The target is an (S)-ureidoglycine aminohydrolase cupin domain-containing protein from Pseudomonadota, and the sequence shown may be a single domain of it.

Target sequence: MSKLIQDIAPLGAGIGEFTRLDYGMNESDWRAAQGPSGNYVIGWWEGKAGAVDFPATTADEAVWLVEGRIALTDVNGGRREFTAGQGYLLPAGFAGRWETIEDAKKFYVVLEPQQ

The site spans strands, loops and a helical segment of the target. It includes charged residues (Arg20, Glu27, Asp29, Arg31, Glu61, Glu112), aromatic and aliphatic residues (Tyr23, Met25, Tyr40, Val41, Trp98, Val110), and the stretch from Val52 to Ala59.

The binder is a 94-residue minibinder that initially has no reliably predicted position on the target.

Starting sequence: SEEDLSLEELKKRLRKALEKAEKEFKDEEELVKLMKKVKENPEDEEAHAKLMFYSRYNIKLKKSELFLEVLKLMKNVREAKEKEDKAFESFFSQ

The predicted pose of the binder on its target:
Amino acid sequence: MSKLIQDIAPLGAGIGEFTRLDYGMNESDWRAAQGPSGNYVIGWWEGKAGAVDFPATTADEAVWLVEGRIALTDVNGGRREFTAGQGYLLPAGFAGRWETIEDAKKFYVVLEPQQ
Amino acid sequence: SEEDLSLEELKKRLRKALEKAEKEFKDEEELVKLMKKVKENPEDEEAHAKLMFYSRYNIKLKKSELFLEVLKLMKNVREAKEKEDKAFESFFSQ
């Protein structure tokens, strides 16, 4: 059955189906929607300066960085920085360190791997 | 309300919620490790950050009301600790 205009979900900060997850420390996470097919999540993230080490991830994340500067470092010490206006794909299985260097905001889509 | 609860009561509630979450997600080995670290020291900001960061990459957690309660309690613990620290600083910053 064809989708109609009312089935289009707007994706804006604080508009529509956004769920704000305020972690209260260095970041807030605005989960916009569960995708209609059930295999992705779309949202916004913002965070203040800080860093975290993390184990290998289980889903891909497509990111567009809107503000600030961040760095990702892999388990071998390979490091890349990203700043506002840049996007990247963080593949499932990446482990390492996240740094928020300058207070940052990103738009993201997290996708569950296909079987 | 939760804003009237002591830091120690909030930590107790967080431990209980993590115990439930560990059962629900028992097959998620890395998640269970991260939850255990928060349970061992509910004020450990690094442990909070790791668990929160990891949860961004697990769609089942993003759907879980139990895990959302864990995140809310973690926030409440951090906020209660911040209130304690600010009260201490104000008292001694004369």
């Amino acid at each position: 059955m064809s989708k109609l205009i009312q089935d289009i979900a707007p994706l804006g900060a604080g508009i529509g189906e956004f769920t704000r997850l305020d972690y209260g420390m260095n970041e807030s996470d605005w989960r916009a929607a569960q995708g209609p097919s059930g295999n992705y999540v779309i949202g916004w993230w913002e965070g203040k300066a800080g860093a975290v080490d993390f184990p290998a991830t289980t889903a891909d994340e497509a990111v567009w960085l809107v503000e600030g500067r961040i760095a990702l470092t892999d388990v071998n010490g390979g490091r890349r920085e990203f700043t506002a206006g840049q996007g990247y794909l963080l593949p499932a299985g990446f482990a390492g360190r996240w740094e928020t260097i300058e207070d940052a905001k990103k738009f993201y889509v997290v996708l569950e791997p296909q079987q | 309300s939760e804003e009237d609860l002591s830091l120690e009561e909030l930590k107790k509630r967080l431990r209980k919620a993590l115990e439930k979450a560990e059962k629900e997600f028992k097959d998620e080995e890395e998640l269970v490790k991260l939850m255990k670290k928060v349970k061992e020291n509910p004020e450990d900001e690094e442990a909070h950050a790791k668990l929160m960061f990891y949860s961004r990459y697990n769609i089942k957690l993003k759907k879980s009301e139990l895990f959302l309660e864990v995140l809310k309690l973690m926030k409440n613990v951090r906020e209660a600790k911040e209130k304690e620290d600010k009260a201490f600083e104000s008292f001694f910053s004369q």

All structures and outcomes here come from predictions of the interface, and none has been tested experimentally. Each mutant is made from the running best and compared with it, and replacements always refer to the binder.

## Mutant 1

The first mutant is p.Glu45Phe + p.Lys63Leu, in helices 3 and 4, where neither original residue has assignable contacts. It scores about level with the starting design, which remains the running best. Exchanging these charges for hydrophobic side chains leaves the binder's placement unresolved.

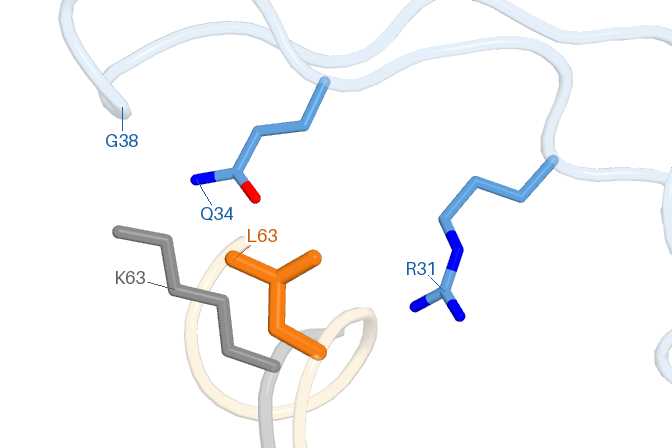
Replacement p.Lys63Leu, with the old side chain in gray, the new one in orange, and target Arg31, Gln34 and Gly38 in blue. In every panel, a dashed line is a polar contact in that particular model; the text follows the consensus of the predictions, so the two can differ.

## Mutant 2

Replacement p.Lys50Gln neutralizes a helix 3 lysine whose contacts are likewise undefined. Predicted affinity increases greatly, and this mutant becomes the running best. The binder now docks, with Gln50 resting against target Val52 and hydrogen bonding to the backbone of target Asp53. A shorter, neutral amide probably suits this strand better than a long, charged side chain.

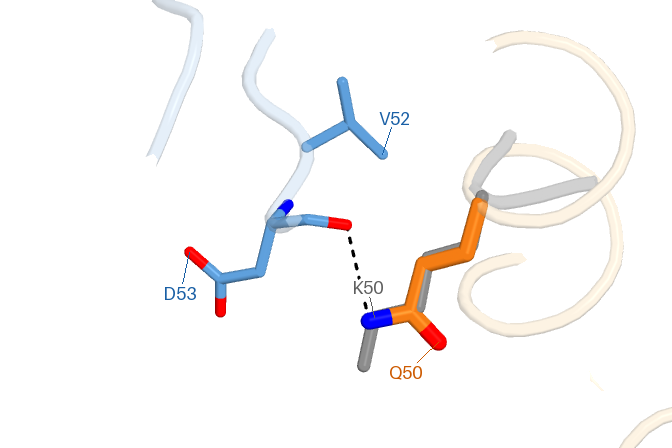
Replacement p.Lys50Gln beside target Val52 and Asp53.

## Mutant 3

In p.Tyr54Arg, arginine replaces a helix 3 tyrosine that lies along target Pro55, Ala56 and Thr57 and hydrogen bonds to the Ala56 backbone. Computed binding goes down sharply, so tyrosine stays. The mutant can no longer be placed reliably, suggesting that this loop needs a flat ring against it.

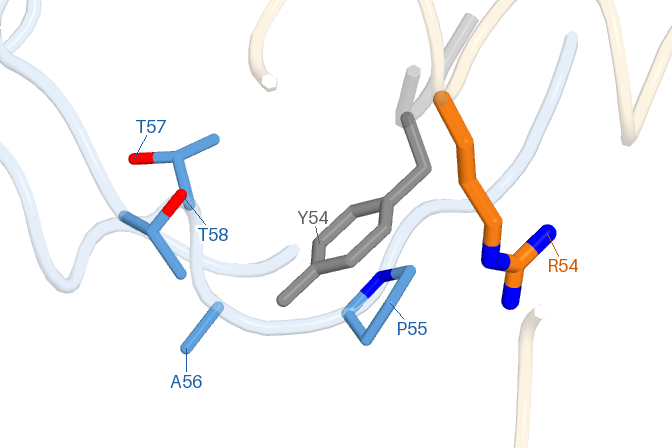
Replacement p.Tyr54Arg with target Pro55, Ala56, Thr57 and Thr58.

## Mutant 4

Replacement p.Lys62Asp reverses a charge in helix 4, where the lysine touches target Val41 and the similarly charged Arg31. The mutant scores far above the running best and takes its place. Asp62 forms a salt bridge with target Arg31, so the likely cause is repulsion turned into attraction. Binder Arg56 also gains a salt bridge to target Asp29 and a backbone hydrogen bond to Arg31, while binder Lys63 hydrogen bonds to target Gln34.

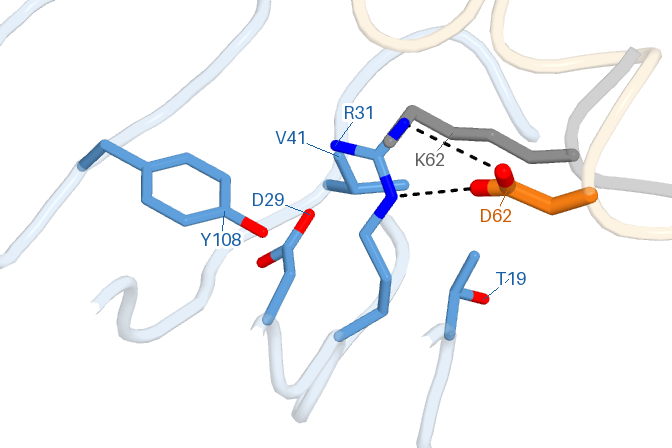
Replacement p.Lys62Asp with target Asp29, Arg31 and Val41.

## Mutant 5

Replacement p.Ile59His alters a helix 4 residue that sits against target Tyr40, Val41, Val110 and Glu112, with a backbone hydrogen bond to the last. Predicted affinity decreases, and isoleucine is retained. Histidine keeps those contacts and adds a hydrogen bond to the target Gly38 backbone. However, hydrogen bonds to target Arg31 and Gln34 and packing against Leu90 are lost elsewhere, perhaps because the polar ring shifts its neighbors.

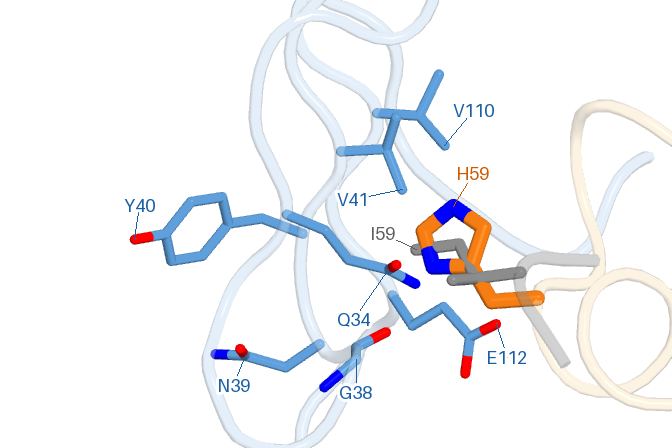
Replacement p.Ile59His among target Gly38, Tyr40, Val41, Val110 and Glu112.

## Mutant 6

With p.Asp62Ser, a small hydroxyl side chain replaces the aspartate paired with target Arg31. This mutant scores below the running best and is set aside. Serine only grazes target Arg31, Gln34 and Val41, and the hydrogen bonds that binder Arg56 and Lys63 gained in mutant 4 disappear. The negative charge itself appears to matter, beyond relief of repulsion.

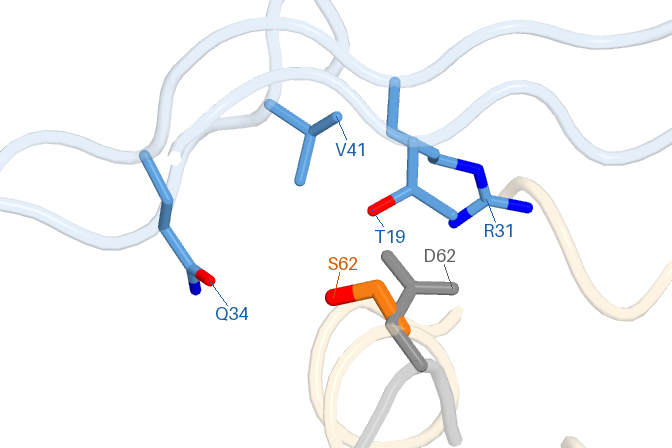
Replacement p.Asp62Ser near target Arg31, Gln34 and Val41.

## Mutant 7

Replacement p.Asn58Lys falls in the loop between helices 3 and 4, where asparagine just brushes target Glu112. Computed binding is essentially unchanged, and the running best stands. Lys58 reaches target Thr58 and binder Tyr57 trades target Leu90 for Ala59, while binder Tyr54 loses its hydrogen bond to target Ala56. These gains and losses may cancel.

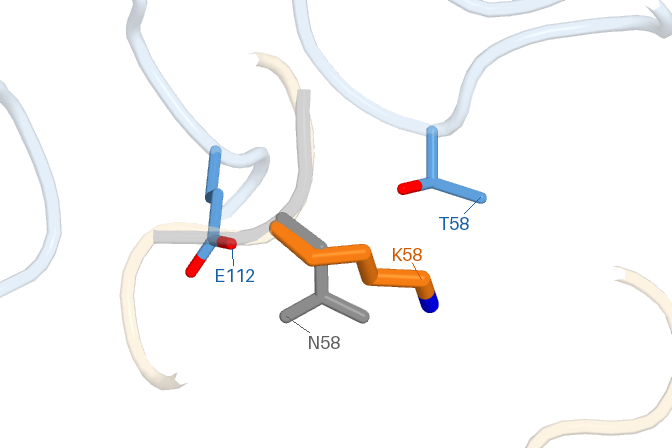
Replacement p.Asn58Lys with target Thr58 and Glu112.

## Mutant 8

In p.Ile59Arg, a long cation replaces the isoleucine seated against target Tyr40, Val41, Val110 and Glu112. Predicted affinity decreases, so Ile59 stays. Arginine retains packing only with target Val41 and Glu112 and brings its charge near Arg31, while hydrogen bonds to Arg31 and Gln34 are lost elsewhere. Together with mutant 5, this suggests that the patch prefers a compact, nonpolar side chain.

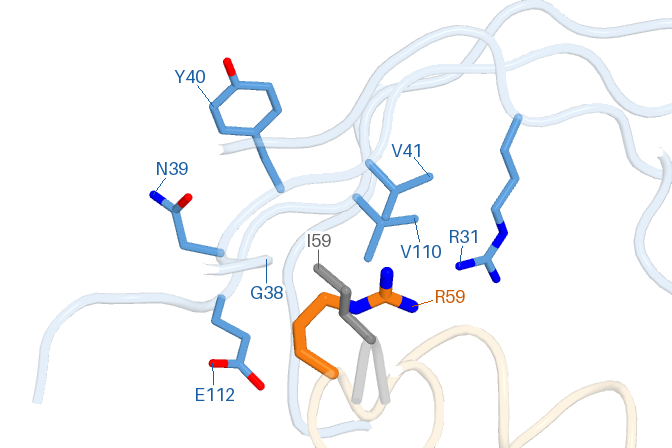
Replacement p.Ile59Arg with target Arg31, Tyr40, Val41, Val110 and Glu112.

## Mutant 9

Replacement p.Met52His changes a helix 3 methionine that contacts target Tyr23. The mutant scores on a par with the running best and is not adopted. Histidine touches target Arg20, Tyr23 and Glu27, and binder Met74 also meets Tyr23, but the added contacts bring no evident benefit.

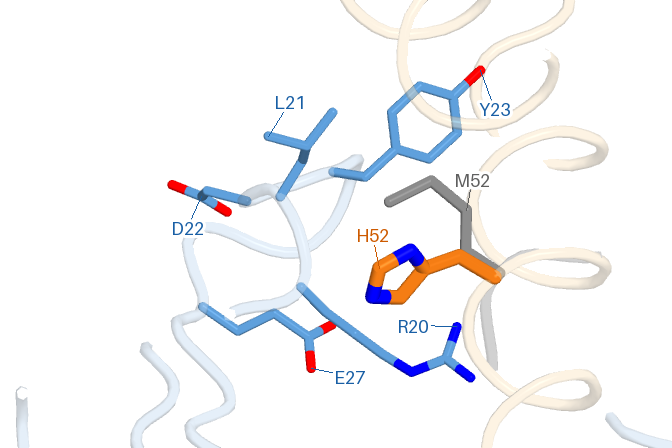
Replacement p.Met52His beside target Arg20, Tyr23 and Glu27.

## Mutant 10

In helix 5, p.Lys75Arg replaces a lysine that scarcely reaches target Asp22. Predicted affinity holds roughly steady, and lysine is kept. Arginine lies more closely against Asp22 without forming a salt bridge, which may explain why this conservative exchange matters little.

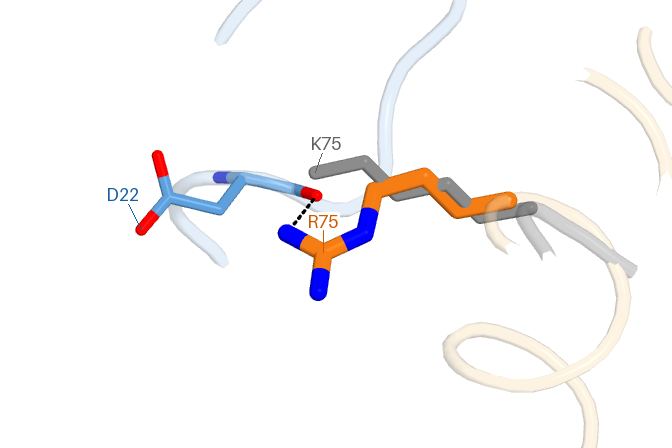
Replacement p.Lys75Arg next to target Asp22.

## Mutant 11

Replacement p.Asp62Thr puts a branched, neutral residue in place of the aspartate bridged to target Arg31. Computed binding goes down, and aspartate remains. Threonine makes only glancing contact with target Arg31 and Val41. As with serine, a hydroxyl seems unable to substitute for the charge pair.

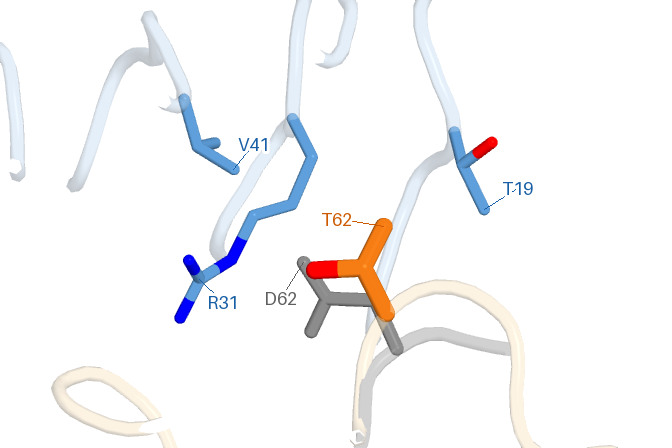
Replacement p.Asp62Thr with target Thr19, Arg31 and Val41.

## Mutant 12

This mutant carries p.Tyr57Ser + p.Asn58Glu. Binder Tyr57, ending helix 3, contacts target Thr57, Glu61 and Leu90 and hydrogen bonds to Glu61, whereas binder Asn58 only skims target Glu112. The pair scores below the running best and is dropped. Ser57 keeps only the target Thr57 contact, Glu58 hydrogen bonds to target Thr58, and binder Tyr54 loses its bond to target Ala56. Removing the ring is a plausible cause, but neither replacement is tested alone.

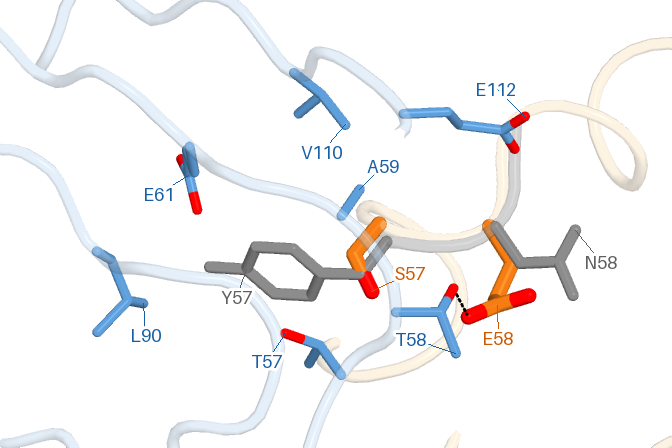
Replacements p.Tyr57Ser + p.Asn58Glu with target Thr57, Thr58, Glu61, Leu90 and Glu112.

## Mutant 13

In p.Glu30Lys + p.Arg56Leu, the helix 2 glutamate initially touches target Pro55. The helix 3 arginine forms salt bridges with target Asp29 and Glu61, makes a backbone hydrogen bond to Arg31, and lies near the positive Lys106. Predicted affinity decreases steeply, and neither replacement is kept. No dependable binding mode remains. Loss of the salt bridges could account for this, although the charge reversal at binder position 30 may also contribute.

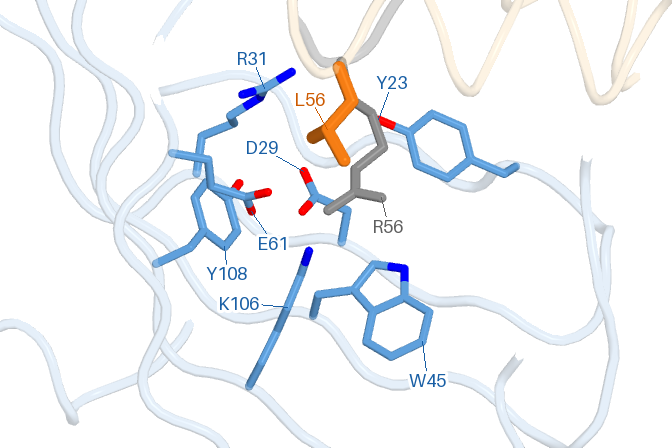
Replacement p.Arg56Leu with target Asp29, Arg31, Glu61 and Lys106.

## Mutant 14

The combination p.Met52Ile + p.Asn58Pro replaces the methionine on target Tyr23 and the loop asparagine at the fringe of target Glu112. Computed binding goes up, making this the running best. Ile52 settles against target Gly24 and Met25, while Pro58 has only marginal contact with target Thr58 and Glu112. Binder Glu45 and Lys72 now reach target Met25 and Tyr23, respectively, and binder Tyr57 leaves target Leu90. Isoleucine may fit better and proline may stiffen the loop, but their effects cannot be separated.

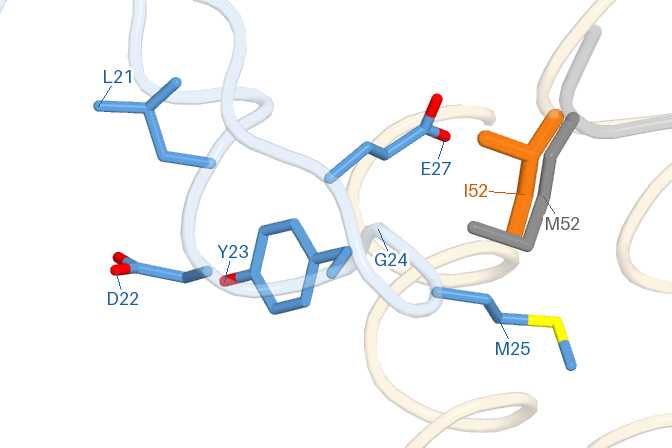
Replacement p.Met52Ile beside target Tyr23, Gly24 and Met25.

## Mutant 15

The mutant p.Ile52Gly + p.Asp62Ser changes the isoleucine on target Gly24 and Met25 and the aspartate that now bridges target Arg20 and Arg31. It scores far below the running best, which is retained. Gly52 hardly meets target Tyr23, and Ser62 only brushes target Gln34 and Val41. Hydrogen bonds to both target arginines vanish elsewhere, and new contacts with target Leu21, Met25 and Thr58 do not compensate. Serine alone costs less in mutant 6, so glycine probably adds to the loss, though the backgrounds differ.

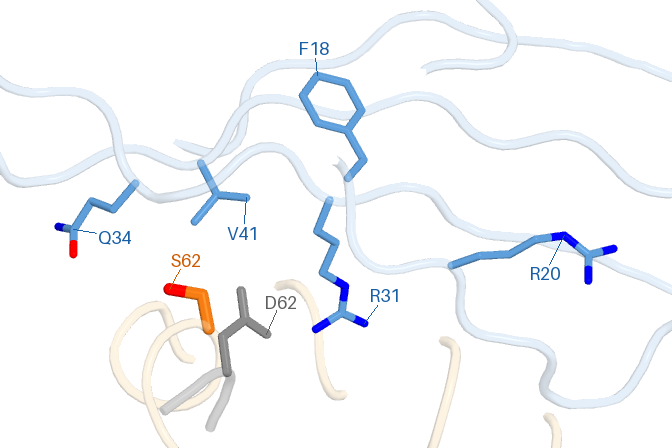
Replacement p.Asp62Ser with target Arg20, Arg31, Gln34 and Val41.

## Mutant 16

Both replacements in p.Ile59Val + p.Asp62Lys lie in helix 4. The isoleucine contacts target Asn39, Tyr40, Val41, Val110 and Glu112, and the aspartate pairs with target Arg20 and Arg31. Predicted affinity decreases greatly, and the pair is discarded. Val59 no longer reaches target Val110, and Lys62 bridges to target Asp29 while lying against Arg31. Packing with target Gly24, Met25 and Ala56 is reduced elsewhere. The result fits a preference for negative charge at position 62, although valine's share is unknown.

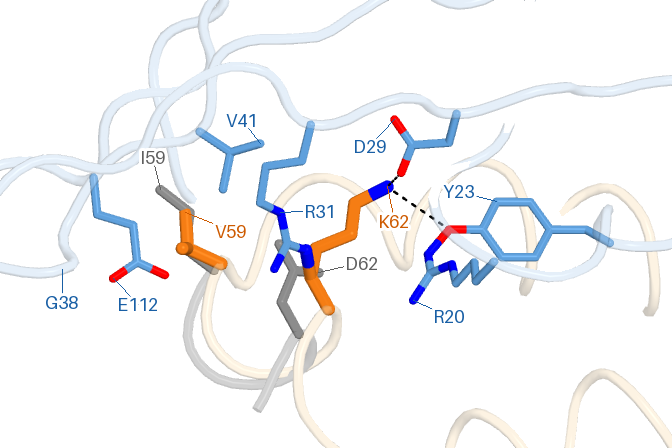
Replacements p.Ile59Val + p.Asp62Lys with target Arg20, Asp29, Arg31, Val41 and Glu112.

## Mutant 17

Replacement p.Leu71Met changes a helix 5 leucine resting on target Tyr23. Computed binding goes down, so leucine stays. Methionine still touches Tyr23, but binder Glu45, Ile52 and Tyr54 lose packing with target Met25, Gly24 and Ala56, respectively, and binder Arg56 approaches the positive target Lys106. The local contact does not explain the loss; branched leucine may hold the wider interface in better register.

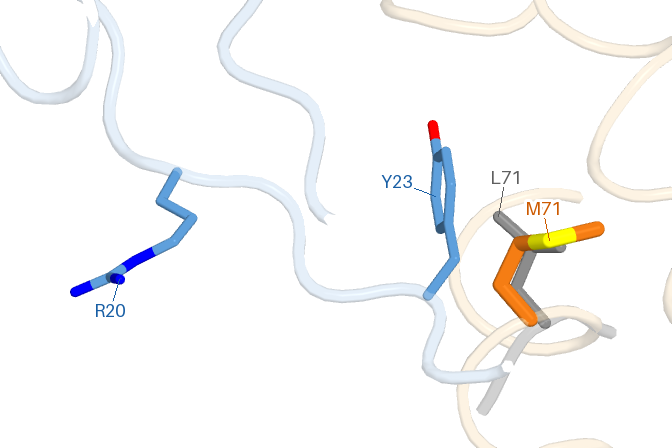
Replacement p.Leu71Met with target Arg20 and Tyr23.

## Final design and target preferences

The best design overall is mutant 14, which carries p.Lys50Gln + p.Met52Ile + p.Asn58Pro + p.Lys62Asp. It scores far above the starting design, and its interface is predicted with confidence.

Final sequence: SEEDLSLEELKKRLRKALEKAEKEFKDEEELVKLMKKVKENPEDEEAHAQLIFYSRYPIKLDKSELFLEVLKLMKNVREAKEKEDKAFESFFSQ

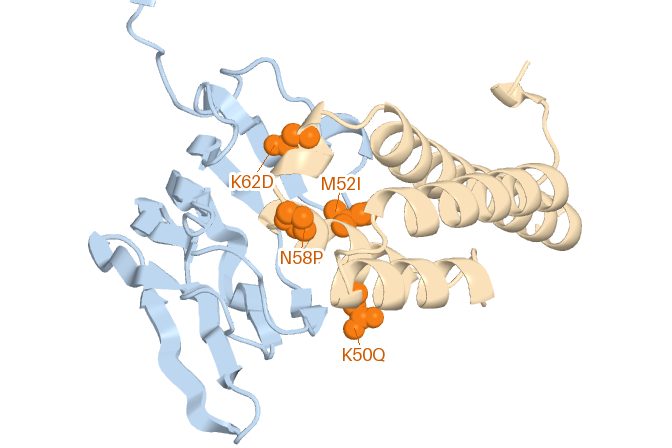
The final complex, with the target in pale blue, the binder in pale orange, and side chains that differ from the start as orange spheres.

The predictions favor an interface centered on binder helices 3 and 4. The clearest preferences are a neutral amide at position 50, bonded to the target Asp53 backbone; tyrosine at 54, along the target's Pro55 to Thr57 loop; and a carboxylate at 62, facing target Arg31 and Arg20. Branched aliphatic side chains do best among those tried at 59, against target Tyr40, Val41 and Val110, and at 71, against target Tyr23.

Support comes only from paired replacements for binder Arg56 beside target Glu27 and Asp29, binder Tyr57 bonded to target Glu61, and binder Ile52 together with Pro58. Binder Phe53 covers target Val52, Phe54 and Trp98 but is never varied.

The predictions disfavor lysine at binder position 50, arginine at 54, large polar residues at 59, lysine or small hydroxyl residues at 62, and methionine at 71. Extra contacts alone, as with histidine at 52 or arginine at 75, leave predicted affinity about the same. The favored binder matches the target's local charges while preserving the surrounding packing and hydrogen bonds.